Designing a minibinder against a phosphopantetheine attachment site

A serine at the start of a helix, flanked by an aspartate and a methionine, marked the target, a phosphopantetheine attachment site from Noviherbaspirillum humi. The binder was a 94-residue miniprotein. All structures and binding outcomes here were computed, and none was measured.

Target sequence: MTTTADLDPGLLAQVGTLLVHVLGLQKDECALRAETPLLHHLPQLDSMGVMQLLTALEEQFGIAVDDSDISSATFETLGSLTAYVAAARQA

Starting binder: SRARLRLDENRVLAFEASDGSVFRFDPADWARLRSPDLTEEEVERLFRKYIAMPNLTEEQLRFLRRFFLALFIGRGPDGRPYVPDEESARRLLQ

Backbone model:
Amino acid sequence: MTTTADLDPGLLAQVGTLLVHVLGLQKDECALRAETPLLHHLPQLDSMGVMQLLTALEEQFGIAVDDSDISSATFETLGSLTAYVAAARQA
Amino acid sequence: SRARLRLDENRVLAFEASDGSVFRFDPADWARLRSPDLTEEEVERLFRKYIAMPNLTEEQLRFLRRFFLALFIGRGPDGRPYVPDEESARRLLQ
């Protein structure tokens, strides 16, 4: 698992901006930092929000999300989600 | 045409595949999927029920797998599935 300390800040910002847009978040609801919590902290990130976000990530980053690689840990923080995107782009 | 999600006239989630075919949850199953006391065992049973249905298209199978994955990921702190509500379904339609 890629640690949050190894994340590209530019990618982190891109994933966070996409999340804000997709879930219709207010600017104060998601700080663009790796430690920003997501799952169970954003009421907009429910099962439908997860579906929408995965689709948007595939479209924006040109990745094919493999459902077997996804878990609740993937959505713990903005950093963990960004690490997933980074790894999926390299595969 | 493009695949899309919608709520039908009975407020049941329907998946409209790109070929025009429509998948619908059974209304009783949809009510269970929205219940605040939905259990992991119920999610697994419903997943198996729906992926075993005859005549599912590739798009419908892909939708079902991702829907149940997303439902399973939305677990609360106690490990229970996160319950979709009507507001969440409507956001998908926006």

At the start, the binder's third helix lay across target S47, V50, M51 and I70, with binder R66 forming salt bridges to target E58 and D67. The following loop and fourth helix met target H40, D46, M48 and Q52. Each design below made substitutions in the incumbent, the best binder up to that point.

The first design was L5->R + A89->R. L5 had grazed target M51, and A89 had no lasting contact. One would expect the variant to bind more weakly than the incumbent. It could not be placed with confidence, perhaps because the methionine-rich surface offered the arginines no compensating charge.

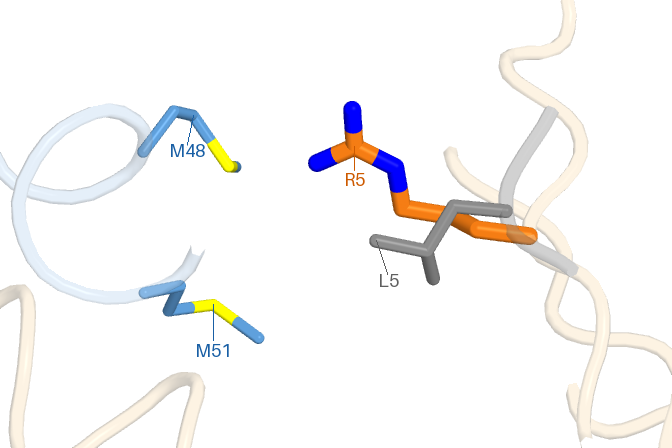
L5->R near target M48 and M51, overlaid on the earlier pose, with the old side chain gray, the new one orange and the target blue. The close-ups each come from a single predicted structure, whose polar contacts are dashed; some don't hold up in repeat predictions, and the text doesn't count them.

In L69->K + L71->I + Y82->P, L69 had packed on target D67 and I70, L71 had grazed target S47, and Y82 had rested on target D46. Of the two, the better predicted binder was the variant, which became the incumbent. K69 kept the packing on target I70 and hydrogen-bonded to its backbone, while I71 and P82 made only light contact. Lysine may have suited this partly polar edge, though its effect was not isolated.

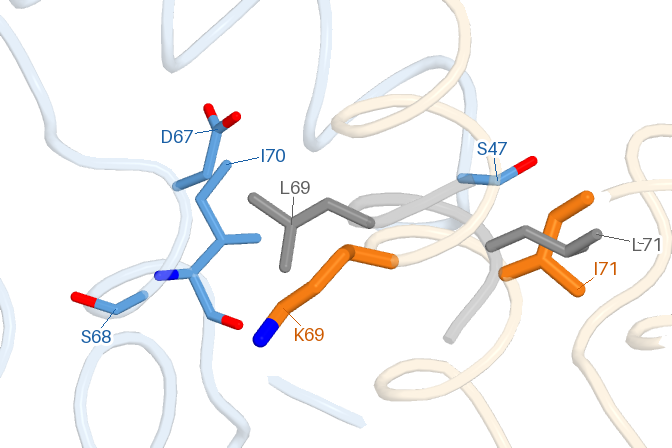
L69->K + L71->I beside target S47, D67 and I70.

Next came A70->K + R75->E + L92->F. A70 had nestled against target S47, V50 and M51, the R75 backbone had bonded to target H40, and L92 had met target M48 and Q52. With these applied, predicted binding was greatly reduced. No reliable pose emerged. A long, charged lysine in alanine's snug place was the likeliest cause.

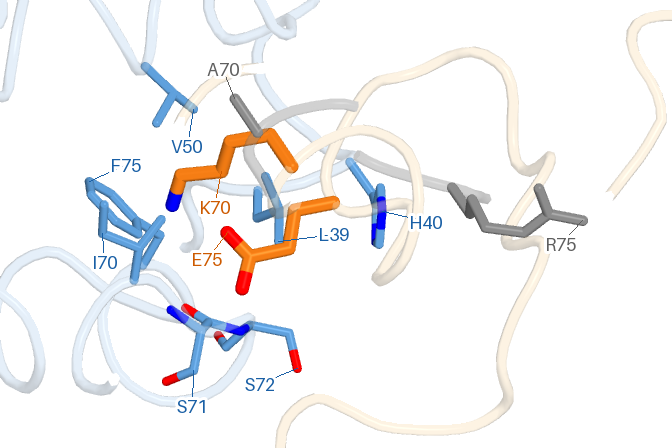
A70->K + R75->E overlaid on the earlier pose, near target H40, V50 and I70.

R2->K + R65->I + R66->K replaced two arginines that brushed target E59 and D67, and a third, R66, that bridged target E58 and D67. As for binding, the model made it looser. I65 packed on target D67, but K66 lost that salt bridge and its contact with target L54. Lysine probably could not span both acids as arginine's broad guanidinium had.

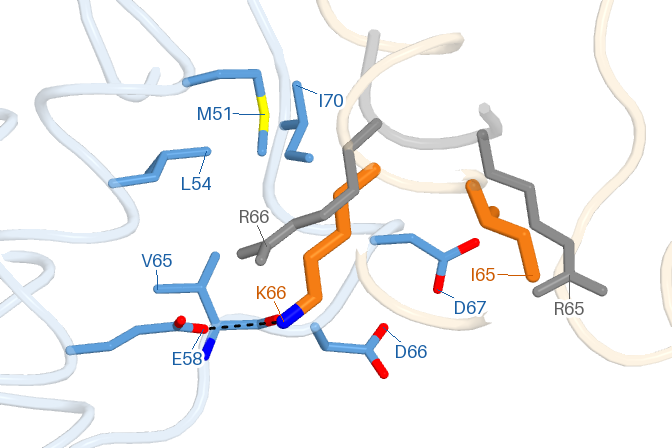
R65->I + R66->K beside target L54, E58 and D67.

D85->T changed a loop residue with no steady contact. One would expect this variant to bind about as tightly as the incumbent, which stayed. The T85 backbone and binder S88 both gained hydrogen bonds to target D46, but these may only have replaced bonds to water.

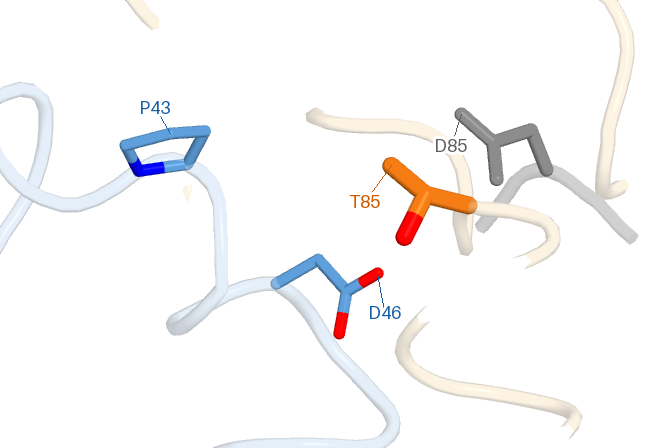
D85->T beside target P43 and D46.

In G74->H + G76->T + P82->S, both glycines had skimmed target H40, and P82 had skimmed target D46 and S47. The incumbent was the better predicted binder of the two. H74 packed on target L39, H40 and D46, T76 stayed peripheral, and the S82 backbone bonded to target S47. These added contacts did not explain the loss.

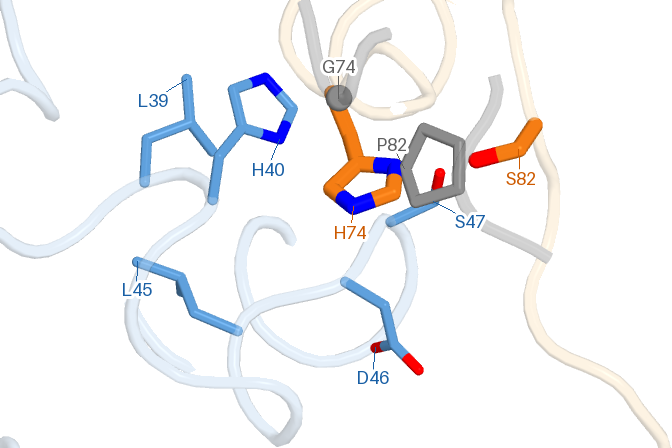
G74->H + P82->S near target H40, D46 and S47.

K69->L + I73->M + S88->A followed. K69 had held target I70, I73 had packed on target V50, I70, S71 and F75, and S88 had no steady partner. Binding was presumably maintained, and the incumbent was kept. The pose shifted, and M73 also reached target L39 and S72, possibly offsetting the hydrogen bond lost with K69.

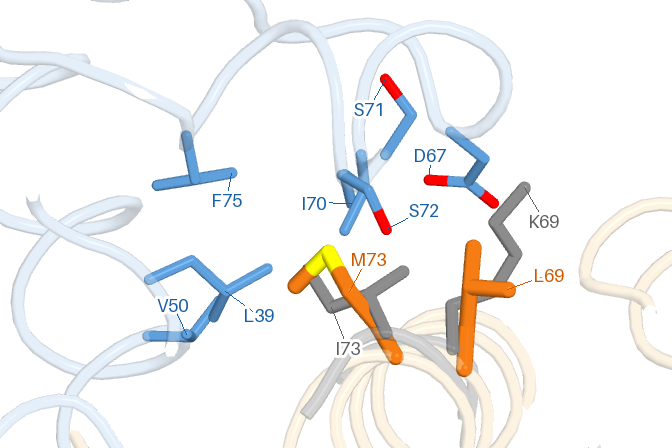
K69->L + I73->M against target V50, I70 and F75.

In L5->M + G74->A, L5 had lightly touched target M48 and M51, and G74 target H40. The prediction was tighter binding, and both substitutions were carried forward. M5 packed on target M51 and Q52, A74 on target D46 and S47, and binder W30 and A89 on target M48. Either nonpolar side chain may have filled a gap.

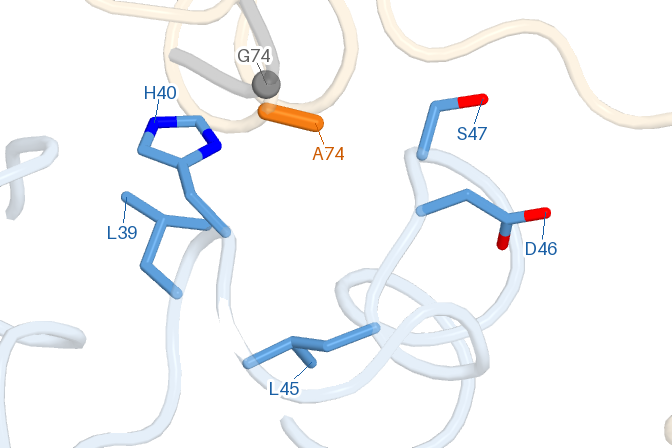
G74->A beside target H40, D46 and S47.

L13->E + R75->N altered residues that grazed target M48 and H40, respectively. One would expect weaker binding than the incumbent's. Neither new residue kept a steady contact, and binder A89 left target M48. A carboxylate was probably a poor neighbor for that methionine.

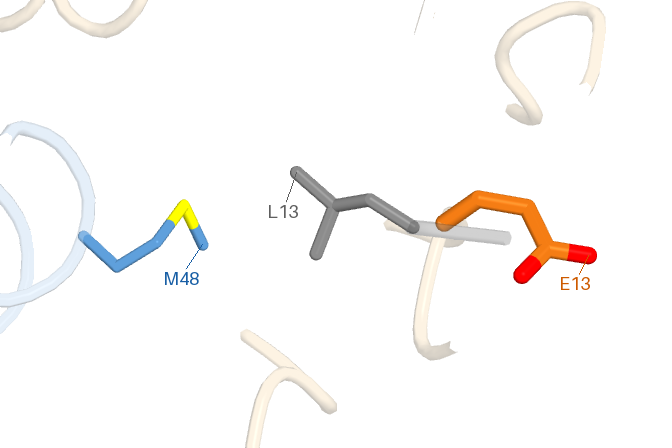
L13->E near target M48.

In P82->I + D85->T, P82 had packed on target D46 and D85 had no steady partner. The better predicted binder was the variant, now the incumbent. I82 kept the packing and formed a backbone-to-backbone hydrogen bond with target S47, while binder S88 bonded to target D46. Since D85->T alone had been neutral earlier, I82 plausibly contributed more, perhaps by supplying the backbone NH that proline lacks.

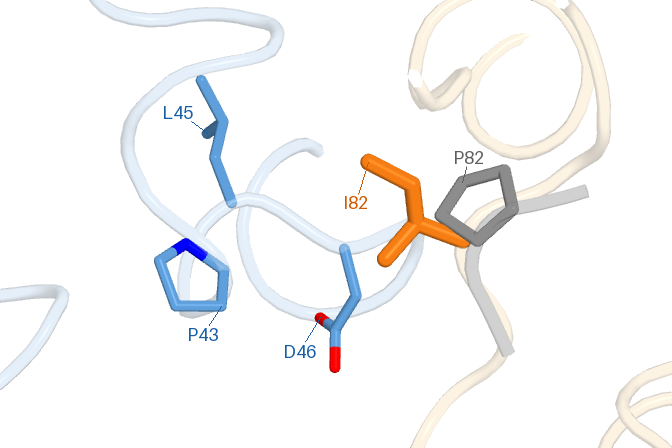
P82->I beside target L45 and D46.

K69->S + A74->P replaced the lysine bonded to target I70 and the alanine on target D46 and S47. With both applied, predicted binding fell sharply. S69 scarcely reached target I70, and although P74 added target L45 and V50, binder I73 lost its hold on target V50 and S72. The rigid proline may have displaced the helix end while serine fell short.

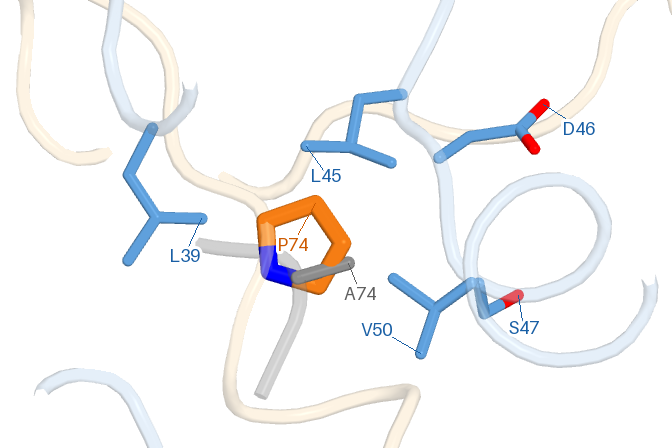
A74->P against target L45, D46, S47 and V50.

In I73->M + P77->E + P84->V, I73 had occupied the patch around target V50 and F75, P77 had rested on target H40, and P84 on target M48. Modelled binding was looser. M73 and V84 kept their packing, but E77 had no steady contact, and binder R66 and K69 lost some of theirs. Methionine at 73 had been tolerated before, so the cause remained uncertain.

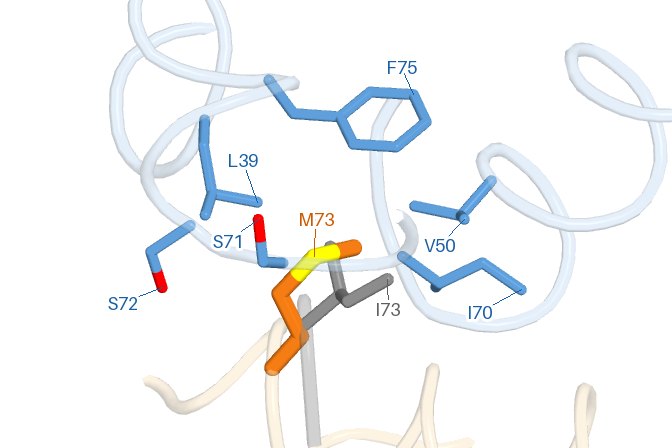
I73->M among target L39, V50, I70 and F75.

F63->Y + G76->Q + P77->L changed the phenylalanine on target M51 and two loop residues near target H40. One would expect far weaker binding. Y63 stayed on target M51, Q76 bonded to target S72 and L77 packed on target L39, but the backbones of binder I73 and R75 lost hydrogen bonds. The loop may have rearranged, or the added hydroxyl may have been poorly accommodated.

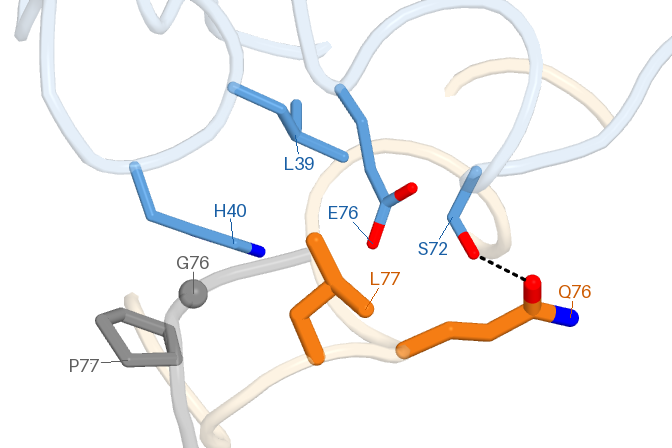
G76->Q + P77->L near target L39, H40 and S72, with the old binder overlaid on the new pose.

P84->M replaced a proline that packed on target M48. Of the two, the variant was predicted to bind better, and it became the incumbent. M84 kept that contact, binder F67 joined it, and the backbones of binder I82 and V83 gained hydrogen bonds to target S47. A flexible nonpolar residue probably let the loop settle against the start of the target's helix.

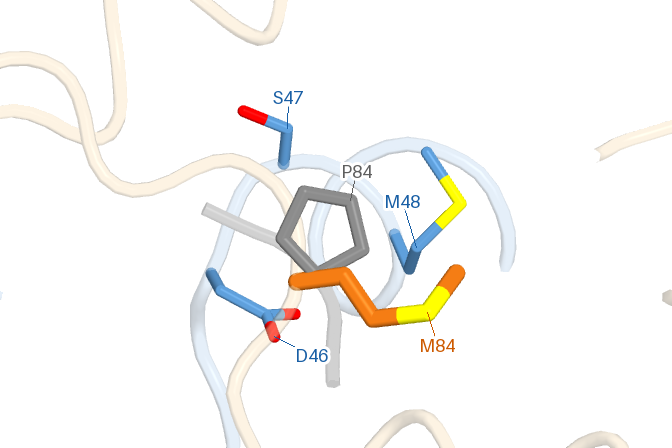
P84->M beside target D46, S47 and M48.

In P77->E + L92->A, P77 had brushed target H40 and L92 had covered target M48. Binding was presumably reduced. E77 packed on target H40, while A92 hardly reached target M48. Uncovering that methionine was a likely cost, although both designs containing E77 fared worse.

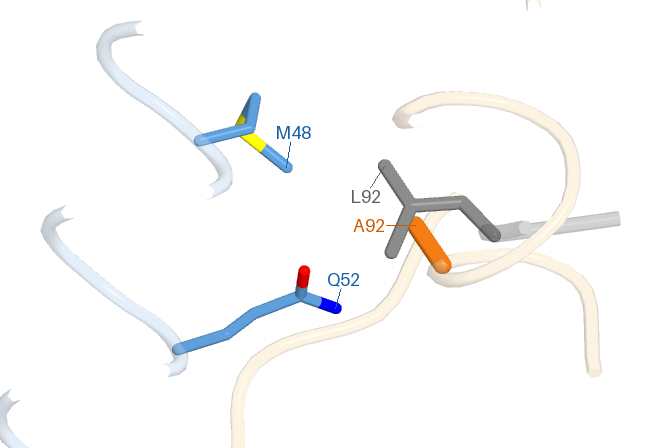
L92->A near target M48 and Q52.

R66->H + A74->Y + L92->W changed the arginine bridging target E58 and D67, the alanine on target D46 and S47, and the leucine on target M48. Predicted binding matched the incumbent's, so nothing was adopted. H66 traded salt bridges for hydrogen bonds to target T55 and E58, Y74 added target H40 and L45, and W92 spread onto target L23, G49 and Q52. Broader packing may have balanced the lost charge pairs.

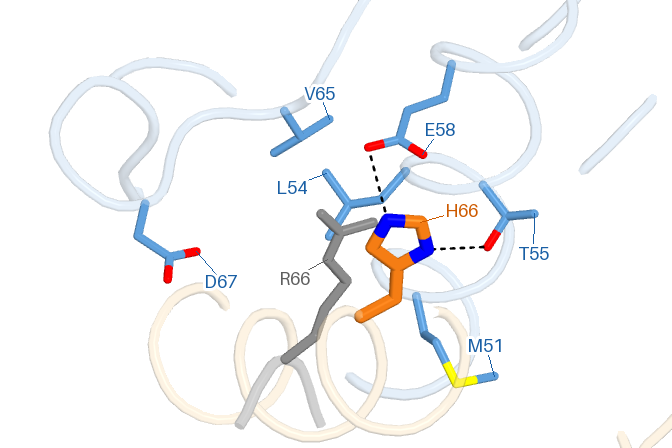
R66->H beside target L54, T55, E58 and D67.

G76->L replaced a glycine that skimmed target H40. One would expect about equal binding, and the incumbent remained. L76 also only skimmed that histidine, apparently finding little to bury, and binder I82 and V83 each lost a contact.

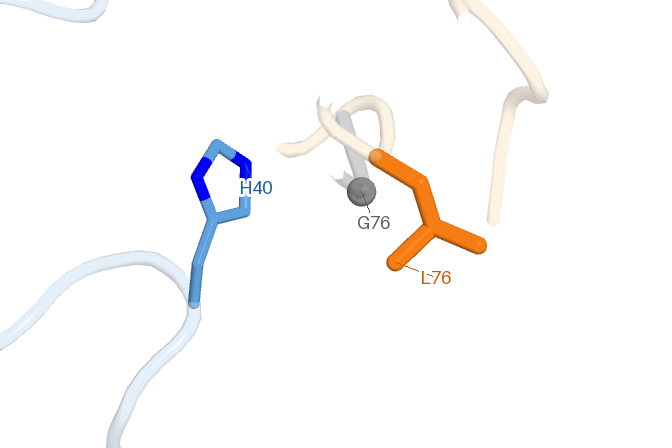
G76->L near target H40.

The overall best was the design that introduced P84->M, predicted to bind far better than the start and with a confidently modelled interface. It carried L5->M + L69->K + L71->I + G74->A + P82->I + P84->M + D85->T.

Final binder: SRARMRLDENRVLAFEASDGSVFRFDPADWARLRSPDLTEEEVERLFRKYIAMPNLTEEQLRFLRRFFKAIFIARGPDGRPIVMTEESARRLLQ

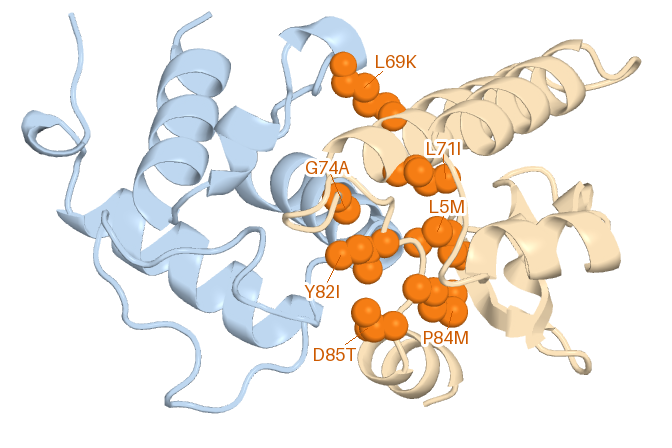
The final complex, with the target pale blue, the binder pale orange and side chains that differ from the start as orange spheres.

The predictions favored nonpolar cover for target M48 and M51, supplied by binder M5, L13, F63, F67, M84 and L92. They favored a small residue at binder position 70 and a hydrophobic one at 73, facing target V50, I70 and F75. Alanine served at 74, though tyrosine was tolerated in one combination. On the polar edges, they favored binder R66 between target E58 and D67, binder K69 near the backbone of target I70, and a proline-free stretch at binder positions 82 to 85 that hydrogen-bonded to target D46, S47 and M48.

The predictions argued against new charges at binder positions 5, 13 and 70, proline at 74, and shortening K69 to serine or L92 to alanine. These cautions remained tentative, because each came from substitutions made together.